# Tuning an antibody Fv against a methylated-DNA methyltransferase

The starting design is an antibody Fv modelled against methylated-DNA--[protein]-cysteine S-methyltransferase from a Syntrophomonadaceae bacterium. All structures and binding effects here are computed; none is measured.

Target: MKEAFRQLELYLAGKLKRFDLPLKAEGTPFMKKVWEKLVEVPYGTTASYKDLAIASGNPKAVRAVGMANARNPIAIFIPCHRIIGTNGKLVGYGGGLELKTWLLDMEASHSLEELPGR

Starting design: VH: QVQLVQSGAEVKKPGSSVKVSCKASGGTLSKYFVSWVRQAPGQGLEWMGGILEYYRYKNYAQKFQGRVTITADESTSTAYMELSSLRSEDTAVYYCARDNREVTYPEEGGGYGMDIWGQGTTVTVSS VL: QSALTQPASVSASPGQSITISCTGTSSDIGDYEDVSWYQQHPGKAPKLLIFDDSKRASGVSHRFSGSKSGNTASLTISGLQAEDEADYYCASDTESEGRVFGTGTKVTVL

Folding the sequences together gives this model.
Amino acid sequence: MKEAFRQLELYLAGKLKRFDLPLKAEGTPFMKKVWEKLVEVPYGTTASYKDLAIASGNPKAVRAVGMANARNPIAIFIPCHRIIGTNGKLVGYGGGLELKTWLLDMEASHSLEELPGR
Amino acid sequence: QVQLVQSGAEVKKPGSSVKVSCKASGGTLSKYFVSWVRQAPGQGLEWMGGILEYYRYKNYAQKFQGRVTITADESTSTAYMELSSLRSEDTAVYYCARDNREVTYPEEGGGYGMDIWGQGTTVTVSS
Amino acid sequence: QSALTQPASVSASPGQSITISCTGTSSDIGDYEDVSWYQQHPGKAPKLLIFDDSKRASGVSHRFSGSKSGNTASLTISGLQAEDEADYYCASDTESEGRVFGTGTKVTVL
């Protein structure tokens, strides 16, 4: 717990872009697969629900992926805020769209400083 | 008022590539979803893909996956579409279009529409 | 991906109302897919008429209205005028395929 809090503080300060923590999220096998692929969405980037469905092995399961994303038990560590609609529309976030925007903006501003090439 | 100004007409040979630019004046692009749409002579509109530069997101229509590359340059408020391995069937007018609101503004529900369109760029592919 | 199905043409006299249908599969048009409508005069870029199924774009006449029921979206033009003669396209914002246009409808004012 102390290490998770330390990494969270660094993340919120823009000083950590990838968590190195053991994840223990309870859920169905499908939900765990979705969360595993969610963790792979890079800092300062976003992906669609369709992208996540493909990555999770079922391209047709877009709605089920959205449900799994909404049931994410450990927000920020599993970066569900990085999932958007296919048209770039910000949809659904447990902390509200203002917090989702804040997280994405924070990541975008620090990615420009640190991402030569992409 | 925001305007989208596209690069001029191009004549290309089969197998080559084309890169069309779309520059915003009187506004910005990076926080808006920007689409590329084409229209072959006498045909309907066809969505090719789009970009949301601020959140580093792109989506390409399946038909163009592997041949289309959409990019943007925030410093010049310019979006680009490059289509490779050109064929005669790629002869069309290519439009850029910006959605009617910023994705960074919090709003619950509701869809978007392509509100601001460029003038179109004619690309002719002939041997 | 397949285009949304629209009638190829519709015609009516000035002052009449017409309705243009736009039909897709449940994954193309349903509860979660937002539909927009575009007007295109010859040689010009499309113009946004309707977004979010039924919201009129700024400056668009109240003669234009949109609706969606089941897997079909509809554009209604009431009080048809000569300048309404144009091509009309629906588009659906799908989660699975991005944006998908309809086949287009030519409206002729008799």

Numbering is sequential along each chain. Heavy-chain CDR-H2 lies against target loop residues T45 to S48 and the helix carrying D105. Both antibody chains meet the target loop around N87.

Each candidate is made from, and compared with, the parent: the best design so far.

## 1. Heavy-chain Y54Q/G110I

Heavy-chain Y54, in CDR-H2, rests against target D105 and A108, while G110, in CDR-H3, grazes target K89. Is this candidate predicted to bind more tightly than the parent?

Result: No, far less tightly, so the parent stays. No reliable bound arrangement emerges. Losing the ring against the helix may matter, but the two effects cannot be separated.

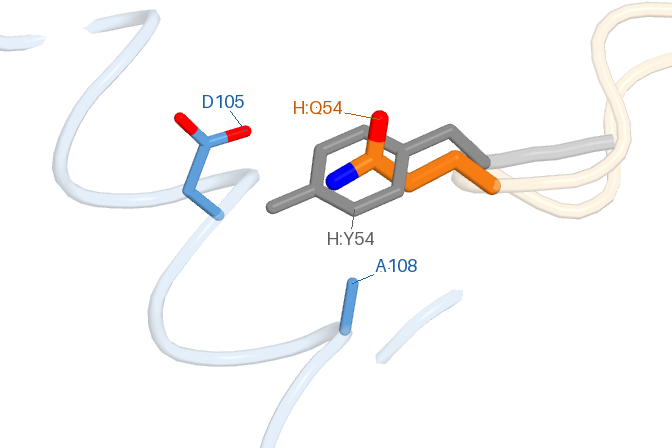
Heavy-chain Y54Q, with the old side chain gray, the new one orange, and target D105 and A108 blue. The close-ups each come from a single predicted structure, whose polar contacts are dashed; the text counts only contacts that most of the models share.

## 2. Heavy-chain Y55L

Heavy-chain Y55, in CDR-H2, hydrogen-bonds through its backbone to target T46. It also hydrogen-bonds to target D105 and touches T46, L90 and L104. Would you keep Y55L or drop it?

Result: Drop it; predicted binding suffers badly. The Fv cannot be placed with confidence. Leucine remains hydrophobic but probably lacks the reach and hydroxyl that this site favors.

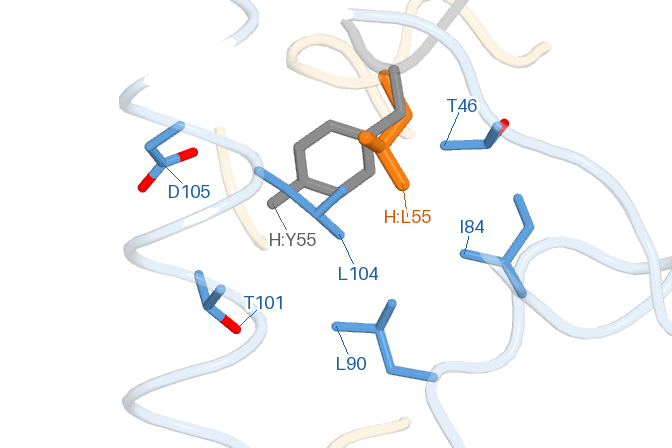
Heavy-chain Y55L among target T46, L90, L104 and D105.

## 3. Heavy-chain R56Q

Heavy-chain R56, in CDR-H2, leans on target T45. How does R56Q alter recognition of the target?

Result: Predicted recognition worsens sharply, and the parent stays. No dependable pose is found. Arginine's length or charge may matter, though its modest contact does not explain so large a loss.

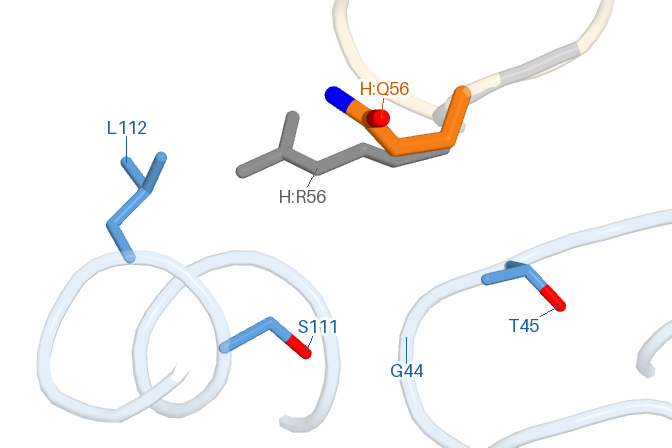
Heavy-chain R56Q laid onto the parent's pose, near target G44, T45 and S111.

## 4. Heavy-chain Y57W and light-chain T94S

Heavy-chain Y57, in CDR-H2, nestles among target A47, S48, I84, T86 and G88, hydrogen-bonding to the T86 backbone. The backbone of light-chain T94, in CDR-L3, also bonds to target T86. Is the pair likely to harm binding?

Result: Yes, it is predicted to be very harmful and is discarded. The complex becomes uncertain. Tryptophan may be too bulky between these target loops, although T94S could contribute.

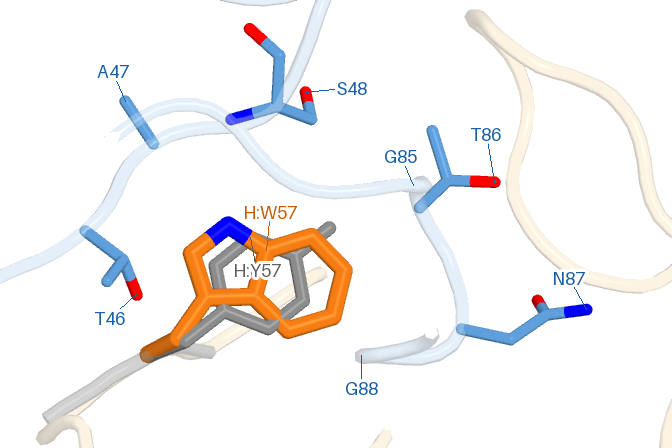
Heavy-chain Y57W laid onto the parent's pose, near target A47, S48, T86 and G88.

## 5. Heavy-chain F33L/R56Q

Heavy-chain F33, in CDR-H1, lies against target N87, and heavy-chain R56 against target T45. Claim: this candidate and the parent bind about equally. True or false?

Result: False; the candidate is predicted to bind far worse and is dropped. It has no trustworthy pose. R56Q alone already does this, so the effect of F33L is unknown.

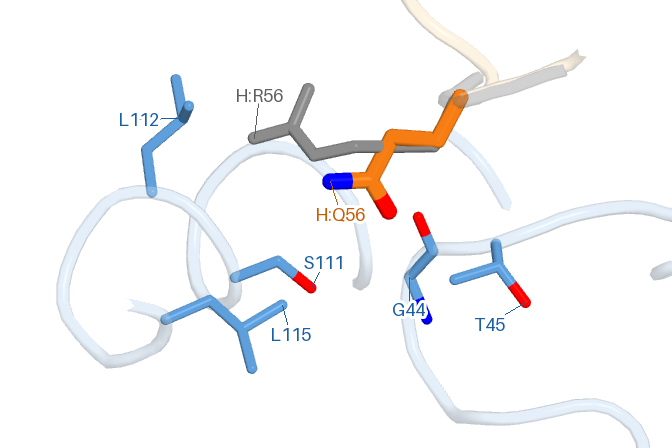
Heavy-chain R56Q laid onto the parent's pose, near target T45, S111 and L115.

## 6. Heavy-chain Y54E

Glutamate replaces the heavy-chain tyrosine resting on target D105 and A108. Is this candidate expected to bind more tightly than the parent?

Result: No, much less tightly, and the parent stays. Its placement is unresolved. Plausibly, glutamate both gives up aromatic packing and repels the negatively charged target D105.

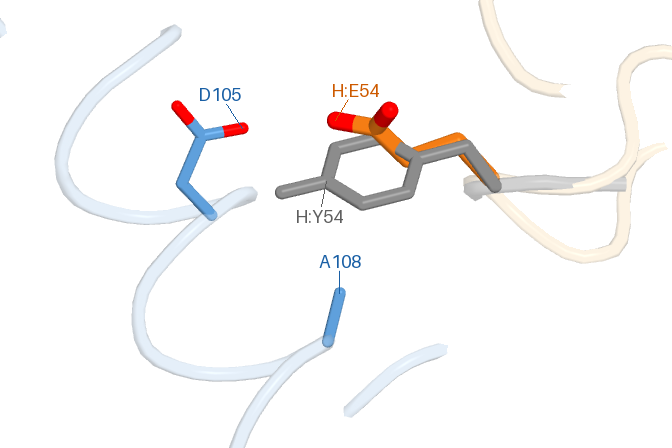
Heavy-chain Y54E laid onto the parent's pose, beside target D105 and A108.

## 7. Heavy-chain Y57F/Y112R

Heavy-chain Y57 sits between the target loops and hydrogen-bonds to the backbone of target T86. Heavy-chain Y112, in CDR-H3, touches target K89. Would you keep this candidate or drop it?

Result: Keep it; predicted binding improves, making it the parent. Heavy-chain F57 loses the hydrogen bond but still contacts target A47, S48, I84 and G88. Heavy-chain R112 bonds to the backbone of target N87, while heavy-chain L52 leaves target G88. The ring may suffice at position 57, with arginine supplying a useful hydrogen-bond donor, but neither mutation is tested alone.

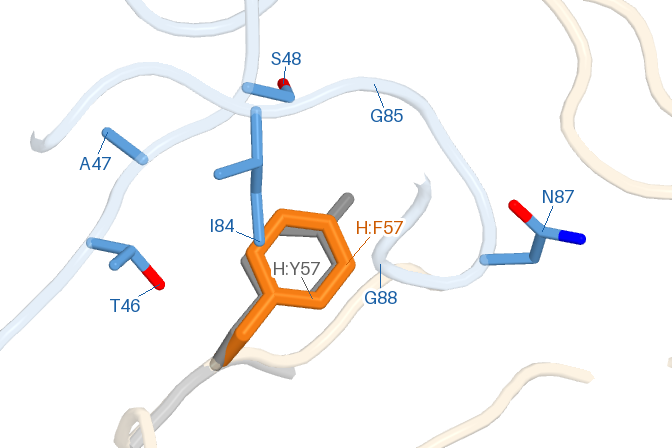
Heavy-chain Y57F among target A47, S48, I84 and G88.

## 8. Heavy-chain Y54W

Tryptophan replaces heavy-chain Y54, which lies on target helix residues D105 and A108. How does this alter recognition?

Result: Predicted recognition improves, and the candidate becomes the parent. Heavy-chain W54 hydrogen-bonds to target D105 and covers A108 and S109. The indole probably suits this helix by combining a broad face with an NH donor. Heavy-chain Y55 also gains packing against target D105, while heavy-chain R56 comes near the like-charged target R118.

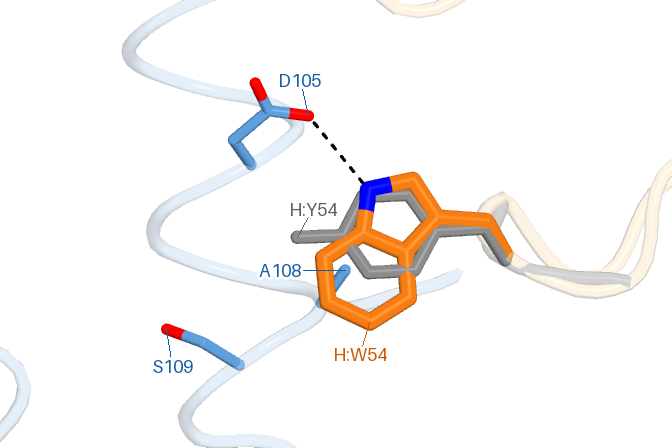
Heavy-chain Y54W beside target D105, A108 and S109.

## 9. Heavy-chain F57Y/K58L and light-chain D34L

Heavy-chain F57 contacts target T46 to S48, I84, T86 and G88; its neighbor K58 has no steady target contact. Light-chain D34, in CDR-L1, forms a salt bridge with target K89. Is this combination likely to harm binding?

Result: Yes, severe harm is predicted, so the parent stays. No convincing complex emerges. Leucine cannot preserve the salt bridge, which may contribute, but the individual effects are unresolved.

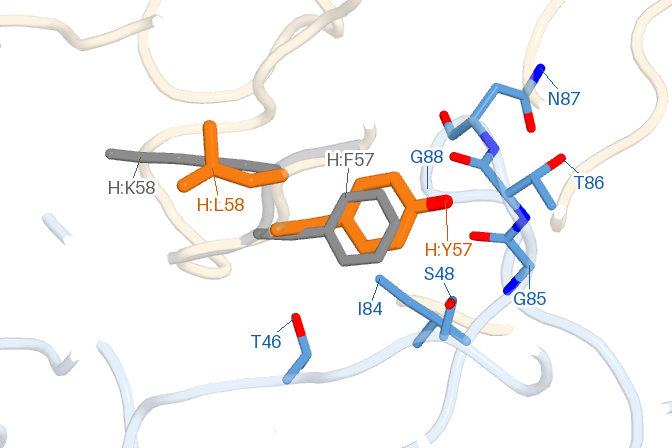
Heavy-chain F57Y/K58L laid onto the parent's pose, near target T46, S48, I84 and T86.

## 10. Heavy-chain R56N/P106W and light-chain E95M

Heavy-chain R56 touches target T45 and L115, near R118. Heavy-chain P106, in CDR-H3, rests on target L97 and T101. Light-chain E95, in CDR-L3, forms a salt bridge with target R63. Claim: candidate and parent bind about equally. True or false?

Result: False; predicted binding is far worse, and the candidate is dropped. Heavy-chain N56 and W106 only skim the target, and light-chain M95 touches target Y49 in place of the salt bridge. Lost packing and lost charge pairing could both contribute.

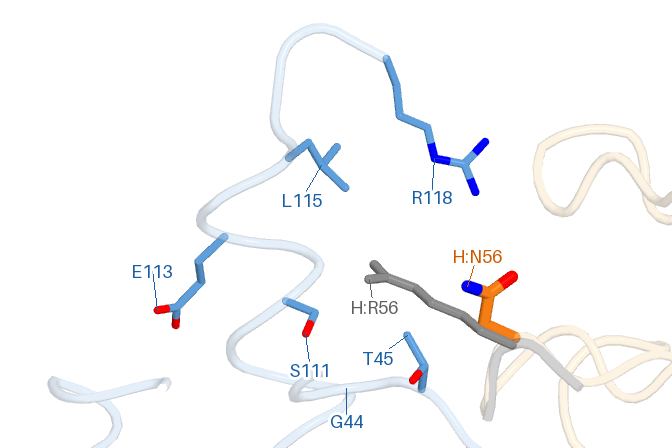
Heavy-chain R56N near target G44, T45, L115 and R118.

## 11. Heavy-chain E53Q

Heavy-chain E53, in CDR-H2, forms a salt bridge with target R118. Is E53Q predicted to bind more tightly than the parent?

Result: No, about as tightly, and the parent stays. Heavy-chain Q53 makes no steady target contact, but heavy-chain R56 is no longer close to target R118. Losing an attraction and a repulsion together may roughly cancel out.

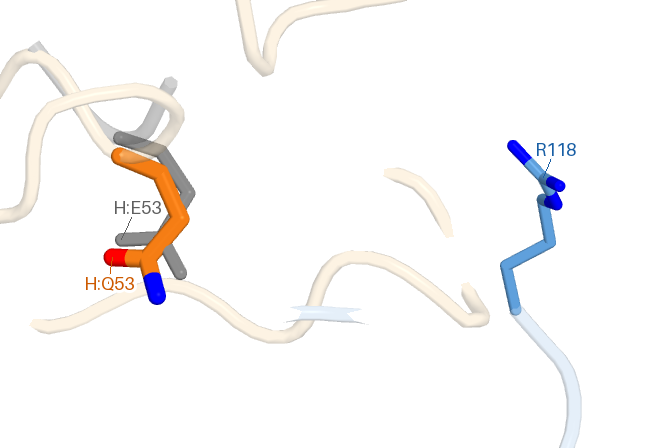
Heavy-chain E53Q beside target R118.

## 12. Heavy-chain E53Q/E108P and light-chain I29V

Heavy-chain E53 pairs with target R118. Neither heavy-chain E108, in CDR-H3, nor light-chain I29, in CDR-L1, steadily touches the target. Would you keep this candidate or drop it?

Result: Keep it; predicted binding improves, and all three mutations enter the parent. Heavy-chain P108 settles against target L90 and L97, while the other two new residues make no steady contact. Heavy-chain W54 reaches target L112, heavy-chain T104 meets target L90, and light-chain E33 forms a salt bridge with target K89. Since E53Q alone is neutral, proline's nonpolar ring meeting the leucines is a plausible explanation, though its effect is not isolated.

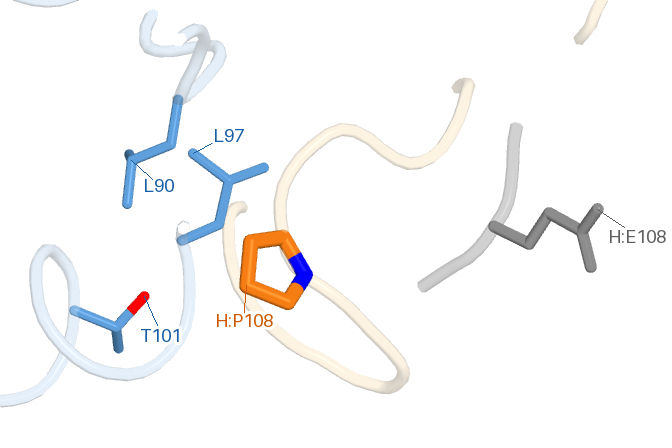
Heavy-chain E108P near target L90, L97 and T101, with the old binder laid onto the new pose.

## 13. Heavy-chain F57N

Heavy-chain F57 fills the space among target T46, A47, S48, I84 and G88. How does F57N alter recognition?

Result: Modelled recognition worsens greatly, so phenylalanine stays. Heavy-chain N57 hydrogen-bonds to target T46 but retains packing only with I84. The new bond apparently cannot replace the ring's broad contact.

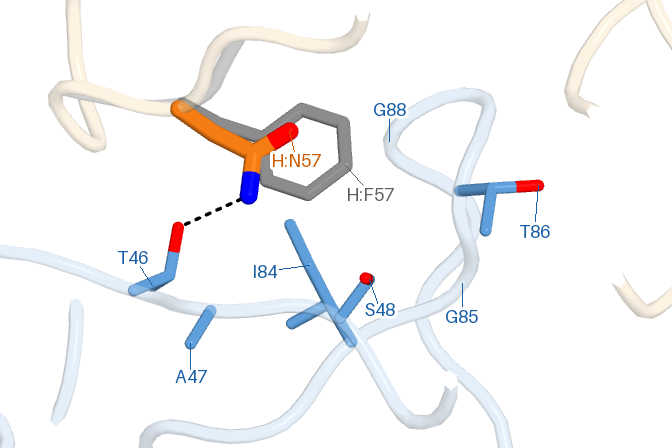
Heavy-chain F57N among target T46, A47, S48 and I84.

## 14. Heavy-chain F33Q

The ring of heavy-chain F33 lies against target N87. Is F33Q likely to harm binding?

Result: Yes, the predicted harm is large, and the parent stays. No reliable pose is found. Although target N87 is polar, a flat ring probably supports it better than a flexible amide side chain does.

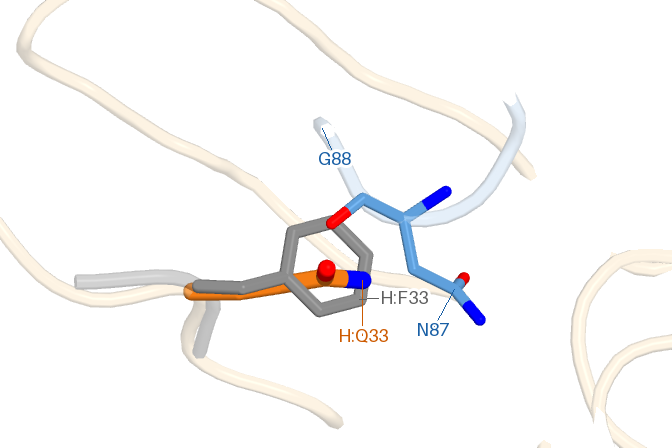
Heavy-chain F33Q laid onto the parent's pose, beside target N87 and G88.

## 15. Light-chain S96A

Light-chain S96, in CDR-L3, hydrogen-bonds through its backbone to target K50. Claim: S96A and the parent bind about equally. True or false?

Result: True, predicted binding is about equal, and the parent stays. Light-chain A96 only brushes target K50, suggesting that neither the bond nor the serine hydroxyl contributes much.

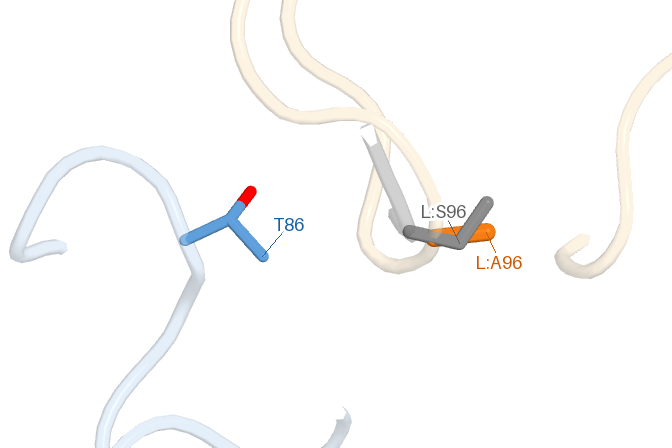
Light-chain S96A near target T86.

## 16. Heavy-chain W54R and light-chain R99Q

Heavy-chain W54 hydrogen-bonds to target D105 and covers A108, S109 and L112. Light-chain R99, in CDR-L3, grazes target N87. Is this candidate predicted to bind more tightly than the parent?

Result: No, far less tightly, so it is dropped. Heavy-chain R54 forms a salt bridge with target D105 but keeps packing only with A108. Heavy-chain Y55 loses packing with target T46, as do heavy-chain T104 and P108 with target L90. New polar links join the heavy-chain Y60 backbone to target K50 and light-chain D93 to target K89. These gains seemingly cannot offset the lost packing, though R99Q may share responsibility.

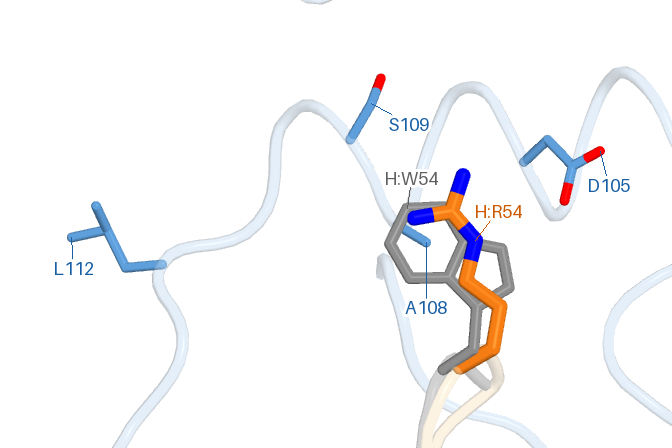
Heavy-chain W54R beside target D105, A108, S109 and L112.

## What this target wants from a binder

The best design is candidate 12, carrying heavy-chain E53Q/Y54W/Y57F/E108P/Y112R and light-chain I29V. It is predicted to bind far better than the starting design, with a confidently modelled interface.

Final design: VH: QVQLVQSGAEVKKPGSSVKVSCKASGGTLSKYFVSWVRQAPGQGLEWMGGILQWYRFKNYAQKFQGRVTITADESTSTAYMELSSLRSEDTAVYYCARDNREVTYPEPGGGRGMDIWGQGTTVTVSS VL: QSALTQPASVSASPGQSITISCTGTSSDVGDYEDVSWYQQHPGKAPKLLIFDDSKRASGVSHRFSGSKSGNTASLTISGLQAEDEADYYCASDTESEGRVFGTGTKVTVL

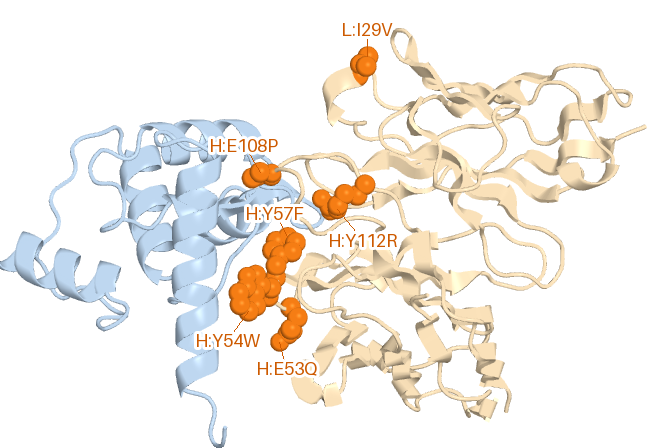
The final complex, with the target pale blue, the binder pale orange, and side chains that differ from the start as orange spheres.

The predictions favor an aromatic heavy-chain CDR-H2: tryptophan at 54 and tyrosine at 55 to pack and hydrogen-bond around target D105, and phenylalanine at 57 between the target loops. They also favor heavy-chain R56, which ends up bonded to the backbone of target G44, and heavy-chain F33 against target N87.

Support for heavy-chain P108 on the target leucines, heavy-chain R112 at the target N87 backbone, and light-chain acids facing target R63 and K89 is less direct, coming only from combined mutations. Heavy-chain 53 tolerates glutamine, and light-chain 96 tolerates alanine.

The predictions argue against shortening heavy-chain R56 or replacing the rings at heavy-chain 33, 54, 55 and 57 with nonaromatic side chains, even when the replacement offers a new hydrogen bond or salt bridge.